Target, a DUF3168 domain-containing protein from Amycolatopsis: MELLGPFPDAEDFALALLESAGPTALATPEVIAPPLVVIRRTGGSDDAITDIPRIQVDCYGATRRQAADLAEQCRQLVIASPATGFDHVSIDQSWTESAPVFVPYGDPASQRVTATYRLALRRAR

Starting binder, a 122-residue nanobody: QVQLVESGGGSAQPGGSLRLSCAVSGSTSNLLSMGWFRQAPGKQRELVARIASRIDFANYADSVKGRFTISRDNGWNTVYLQSNSLKPEDSAVYYCNVSIWRRGRPAPDKYWGQGTQVTVSS

Co-folded model of the target and the binder:
């Protein structure tokens, strides 16, 4: 059995997928300037051929409406992602694991909406 | 290196139209999106419209929805903003923007044009 190389970086792919909705980052900055989408992998599974990361998406807005709209745009991008690819990575499937929900953030000047998605990612030629 | 050159700005009457163009040159092999931002005197730069390169998706500011349309040519060498039903509050410097993916960076690289003035008088 030949050894397969590492799976593609799921956070990089999610960043590329979601940046069209708004400013994106892989780390929460010290000062959050809404709108902002923060992406991180929080787990997942694989079967050696397909990586199925769990991707947490935190959407920050100056108002509840801005945060909610940003989160919905991210959700629409995830829904539209199957059968697309980037940088030798393809998405076979996607689904919402936890739907967008407001989660209190310590700064009253910002509203946060959090969602969790699963992406089935494969190495593409 | 990516270079952006905006054109098509100018003066318009309320209710008029302008078509902005942005010519994109240089290395765009990892293009994520193209867009238009604007900045009026004394205000922060704001998104006007953005179009994704890999998914059929466009994002518009609420203030321009239904009036402005972002589009691009098939080769992603030019991005356009069709600005209809112009209002005095649309007066601003309009900037073209592209986002380029770079492996290992915490955020995509952003490139900006020099801007083109749009003035809507009453």
């Amino acid at each position: 059995m030949e050894l397969l190389g590492p799976f593609p970086d799921a956070e990089d792919f999610a960043l590329a997928l979601l940046e069209s909705a708004g400013p994106t980052a892989l780390a929460t900055p010290e000062v959050i300037a809404p709108p902002l989408v923060v992406i991180r992998r929080t787990g997942g599974s694989d079967d050696a051929i397909t990586d199925i990361p769990r991707i947490q998406v935190d959407c920050y807005g100056a108002t509840r409406r801005q945060a909610a709209d940003l989160a919905e745009q991210c959700r629409q991008l995830v829904i539209a992602s199957p059968a697309t690819g980037f940088d030798h990575v393809s998405i076979d499937q996607s689904w919402t694991e936890s739907a967008p929900v407001f989660v209190p953030y310590g700064d009253p000047a910002s509203q946060r909406v959090t969602a969790t998605y699963r992406l089935a990612l494969r190495r593409a030629r | 290196q990516v270079q952006l050159v905006e054109s098509g700005g100018g003066s318009a009457q309320p209710g008029g139209s302008l078509r902005l163009s942005c010519a994109v040159s240089g290395s765009t092999s990892n293009l994520l999106s193209m867009g238009w931002f604007r900045q009026a005197p004394g205000k922060q730069r704001e998104l006007v419209a953005r179009i994704a390169s890999r998914i059929d998706f466009a994002n518009y500011a609420d203030s321009v929805k239904g009036r402005f349309t972002i589009s691009r040519d098939n080769g992603w060498n030019t991005v356009y903003l069709q600005s209809n039903s112009l209002k005095p509050e649309d007066s601003a410097v309009y900037y073209c923007n592209v986002s380029i993916w770079r492996r290992g960076r915490p955020a995509p690289d952003k490139y900006w044009g020099q801007g083109t003035q749009v003035t809507v008088s009453s």

The site spans a helical stretch of the target from D12 to A21, a second helical patch at Q73, L77, A80 and S81, and the strand and loop from T84 to H88. It combines a hydrophobic surface, including L15, A16, L77 and F86, with the acidic side chains of D12, E19 and D87. Residues are numbered sequentially along each chain, with no antibody numbering scheme. All structures and outcomes here are computed, not measured.

The first variant is R54I, in the binder's CDR2, where the arginine hydrogen-bonds to the backbone of target G85 and rests against F86. With R54I, the binder is predicted to bind far less tightly, and it has no reliable placement on the target. Isoleucine is shorter and has no side-chain donor, so it probably cannot replace a residue that both covers the ring and reaches the backbone.

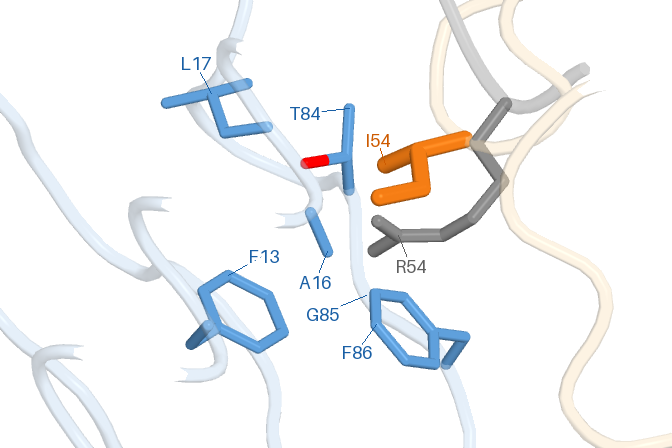
R54I near target T84, G85 and F86, with the old side chain in gray, the new one in orange and target residues in blue. Throughout, dashed lines are the polar contacts of just the one model drawn; the discussion ignores those that don't recur across predictions.

S33D changes a CDR1 serine that hydrogen-bonds to target E19. The computed verdict is strongly detrimental, with no dependable binding mode. Aspartate would replace a hydroxyl donor with a negative charge facing another negative charge, a likely source of repulsion.

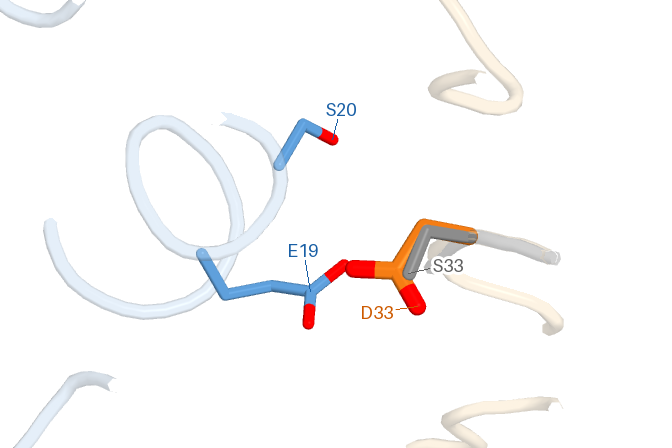
S33D, laid onto the earlier design's pose, with target E19 and S20.

Let's talk about S99Y, in CDR3, where another binder serine hydrogen-bonds to target E19. It hurts predicted binding badly, and the binder's position becomes uncertain. Tyrosine keeps a hydroxyl but carries it at the far end of a ring, probably too far out for the same bond.

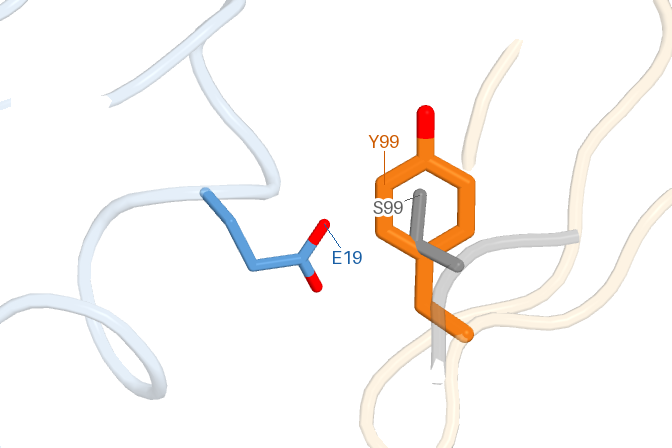
S99Y and target E19.

P108L replaces a CDR3 proline that lies against target L15. With P108L, the modelled complex seems more tightly bound. The leucine keeps L15 and also reaches E19, while binder L32 loses its own contact with E19. A longer hydrophobic side chain may cover this face of the helix better, including the nonpolar stem of the glutamate. P108L is carried forward.

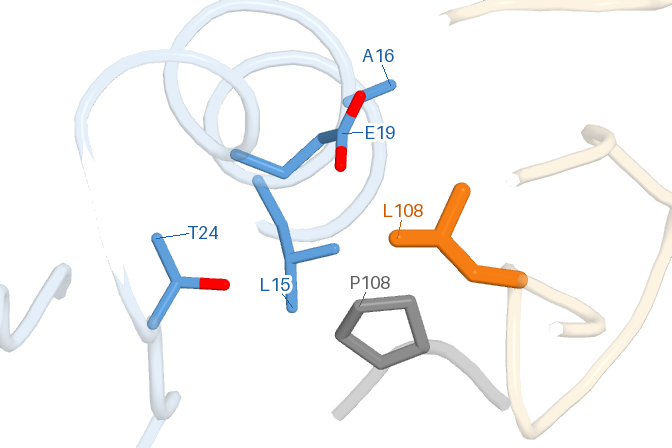
P108L with target L15, A16, E19 and T24.

S99K returns to the CDR3 serine that bonds to target E19. Incorporating it is expected to reduce affinity sharply compared with the best design so far, and no convincing complex emerges. Lysine could in principle pair with glutamate, but its failure alongside tyrosine suggests that there is little room for a long side chain here.

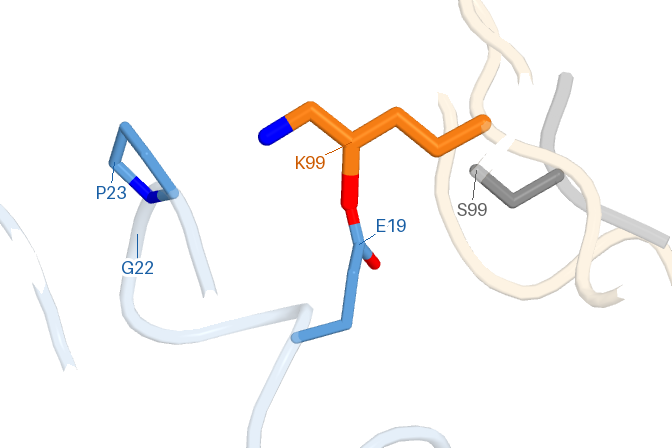
S99K with target E19, G22 and P23.

S33R revisits the CDR1 serine that also bonds to target E19. Following S33R, the complex shows severely impaired predicted binding, and its arrangement is unresolved. Both a negative and a positive replacement have now fared badly, so charge alone is not the explanation. The position seems to need the small size and neutral hydroxyl of serine.

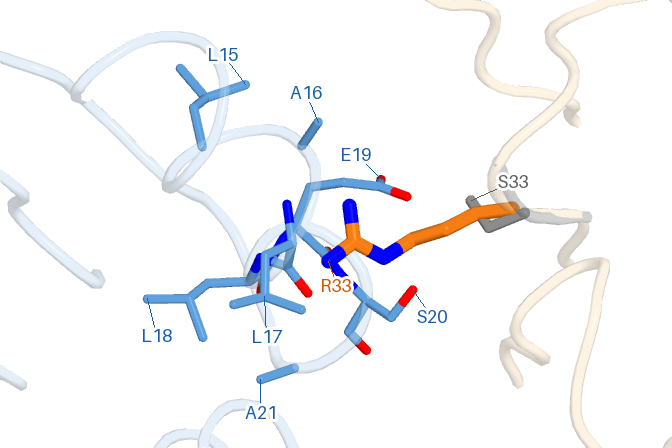
S33R, laid onto the earlier design's pose, with target residues L15 through A21.

N30E alters a CDR1 asparagine that has no consistent contact with the target. With N30E, the binder appears to bind more tightly in the prediction. The glutamate hydrogen-bonds to the backbone of target D87, while binder W101 gains contact with F13 and binder L108 with A16. The new bond and closer packing may outweigh the drawback of bringing a negative charge near the D87 side chain. N30E joins P108L in the best design so far.

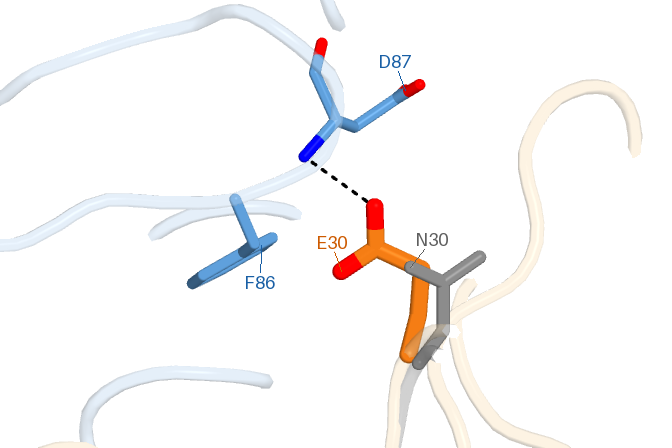
N30E with target F86 and D87.

F57I changes a CDR2 phenylalanine that lies across target S20, A21, Q73 and L77. The computed verdict is heavily detrimental, and the variant cannot be placed with confidence. The flat ring bridges both helical parts of the site, and the smaller, branched isoleucine probably cannot span that gap, although it too is hydrophobic.

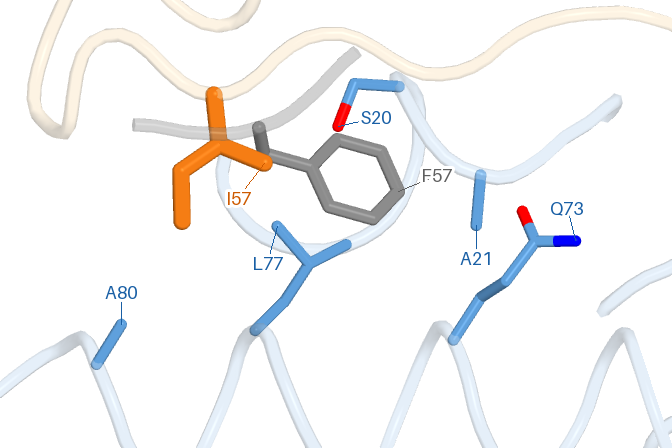
F57I with target S20, A21, Q73, L77 and A80.

Let's talk about A107M, at a CDR3 alanine that touches target D12. It greatly weakens predicted binding and leaves no trustworthy binding geometry. A methyl group fits close to the helix, whereas methionine may crowd it and offers nothing to a carboxylate.

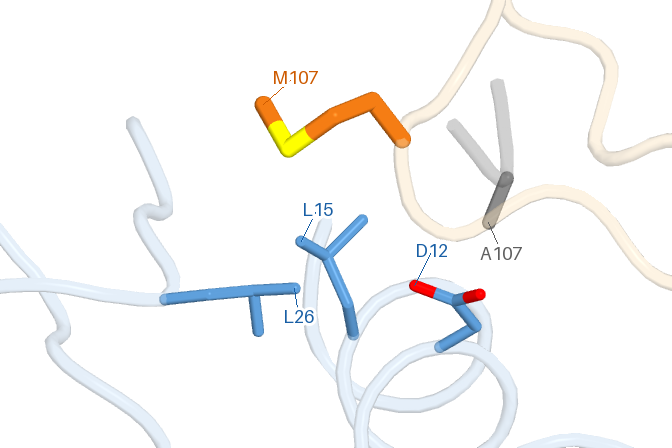
A107M, laid onto the earlier design's pose, with target D12, L15 and L26.

I55L swaps a CDR2 isoleucine that nestles against target L77, A80 and S81. With I55L, the modelled complex seems far more loosely bound, with no settled orientation. The two side chains have the same composition, so shape is the likely issue. Isoleucine branches right next to the backbone, and moving that branch outward may spoil a close fit to the helix.

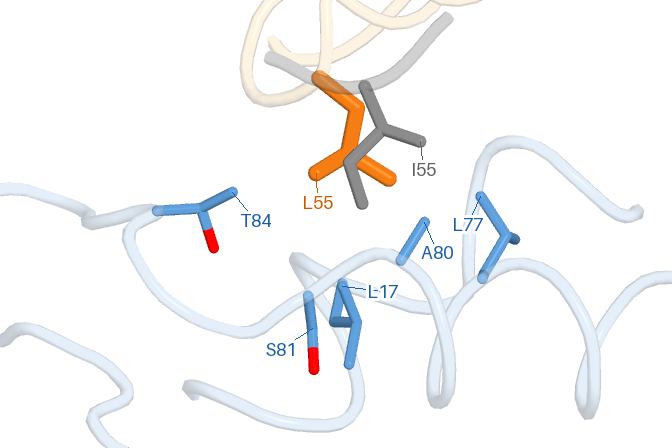
I55L with target L17, L77, A80, S81 and T84.

W101F replaces a CDR3 tryptophan that contacts target D12, F13, A16, F86 and D87, and hydrogen-bonds to D87. Incorporating it is predicted to cut affinity steeply, and the docking becomes unreliable. Phenylalanine remains aromatic but has less surface and no ring NH. Either loss could matter, and this variant does not separate them.

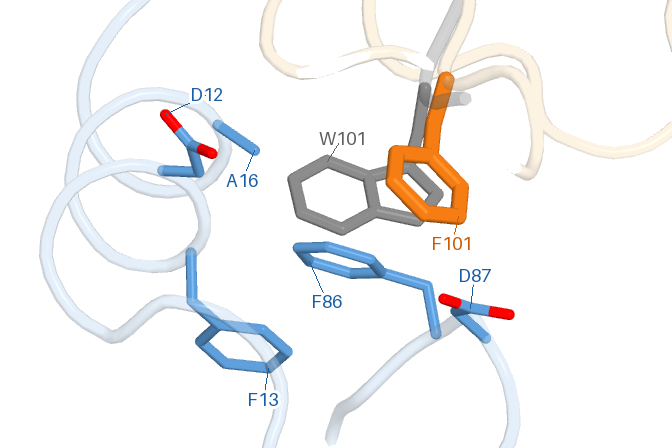
W101F, laid onto the earlier design's pose, with target D12, F13, A16, F86 and D87.

L32I changes a CDR1 leucine that currently sits against target A16 and F86. Following L32I, the complex shows improved predicted binding. Isoleucine keeps those contacts and restores the one with E19 that lapsed with P108L. Its branching presumably suits the local surface of the helix better. L32I is kept, together with P108L and N30E.

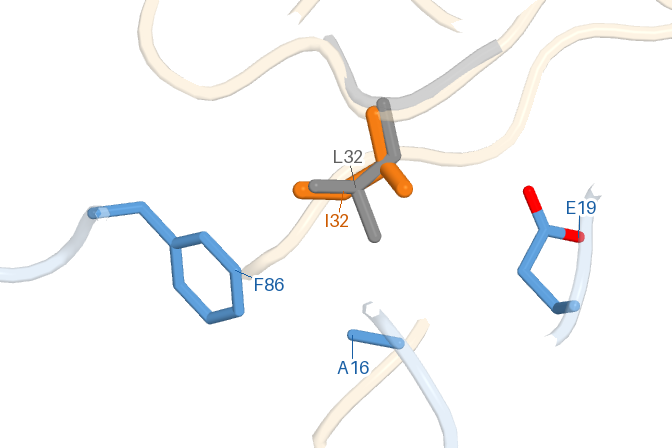
L32I with target A16, E19 and F86.

A107M is now made on the design that includes L32I, where the alanine still touches target D12. With this substitution, the binder again appears, by computation, to bind much less tightly. This time the methionine makes no lasting contact with the target. The poor result on both backgrounds supports the inference that a small residue fits this part of CDR3 better.

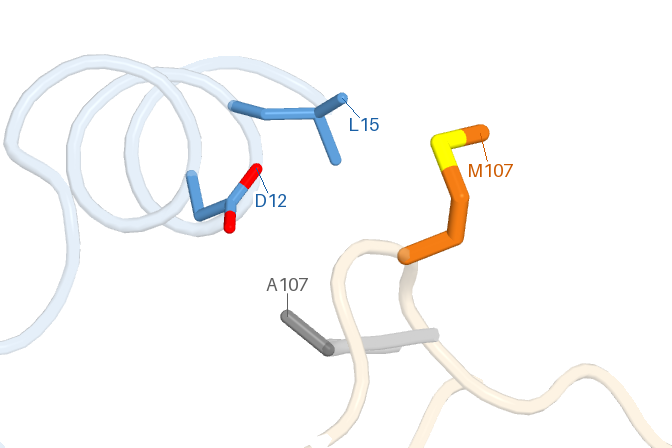
A107M with target D12 and L15.

S99G removes the side chain of the CDR3 serine bonded to target E19. The computed verdict is detrimental, though less so than for tyrosine or lysine. Glycine makes no persistent target contact, and binder I32 loses its hold on E19. Taken together, the variants suggest that excess bulk costs the most here, but that serine still contributes through its hydroxyl or by keeping the backbone less flexible.

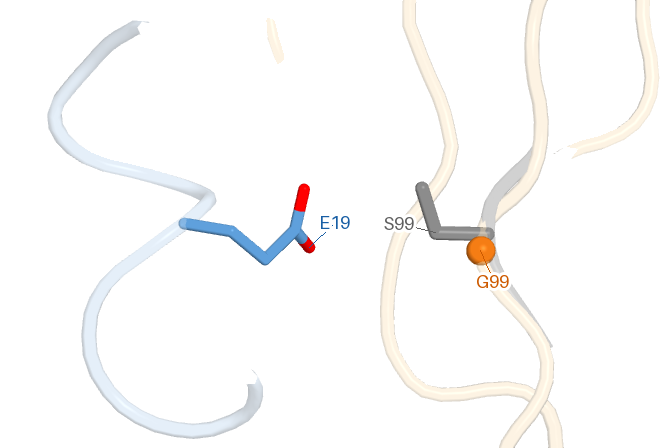
S99G and target E19.

Let's talk about R102E, a charge reversal at a CDR3 arginine with no stable target contact. It helps predicted binding, although the glutamate has no stable contact either. Elsewhere, binder E30 and R54 pick up packing against target F86, and binder R50 against E19. The hydrogen bonds from binder N59 to Q73 and from S99 to E19 disappear, as does a contact between binder W101 and target P8. These shifts do not clearly explain the gain, which may come indirectly from a change in how the loop sits. R102E is retained.

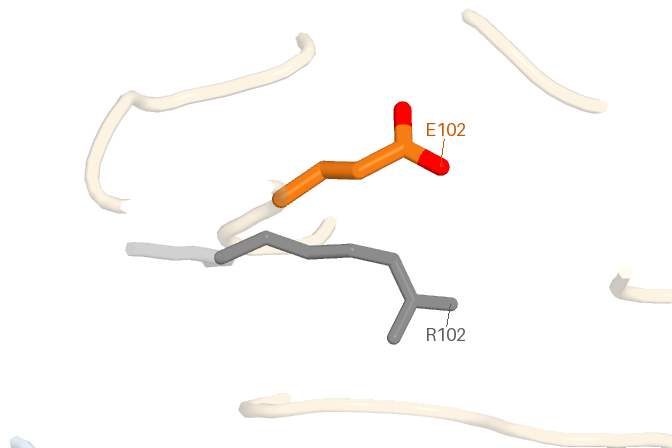
R102E, with no target residue close enough to be drawn.

The best design overall carries N30E+L32I+R102E+P108L: QVQLVESGGGSAQPGGSLRLSCAVSGSTSELISMGWFRQAPGKQRELVARIASRIDFANYADSVKGRFTISRDNGWNTVYLQSNSLKPEDSAVYYCNVSIWERGRPALDKYWGQGTQVTVSS

Its interface is modelled with confidence, and it is predicted to bind far better than the starting nanobody.

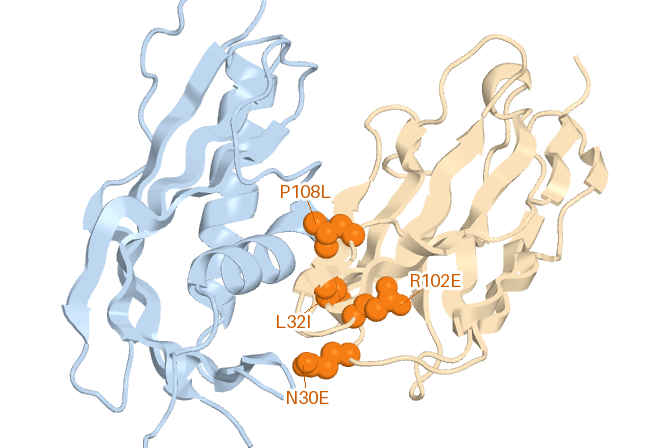
The whole final complex, with the target in pale blue, the binder in pale orange and the side chains that differ from the start as orange spheres.

For this target, the predictions favor closely fitted hydrophobic side chains across the helices and F86. On the binder, that means tryptophan at 101 over target D12, F13, A16, F86 and H88, phenylalanine at 57 between S20 and L77, and isoleucine at 55 against L77, A80 and S81. Isoleucine at 32 and leucine at 108 add packing around target E19. Shape appears to matter as much as hydrophobicity, since isoleucine outperforms leucine at both 32 and 55, and smaller replacements fare poorly at 57 and 101.

Among polar residues, the predictions favor binder R54 and E30 reaching the target backbone at G85 and D87, and small serines at 33 and 99 beside E19, even though only S33 keeps its hydrogen bond in the final model. Glutamate is preferred to arginine at 102, for reasons that remain unclear. Binder R50 and R105 form salt bridges with target E19 and D12 in the final model, but neither is tested by substitution. The changes to avoid are a charged residue at 33, a long side chain or glycine at 99, methionine at 107, and loss of the arginine at 54. Although the site is acidic, neither positive charge introduced next to E19 improves predicted binding, which suggests that a side chain must fit before its charge can help.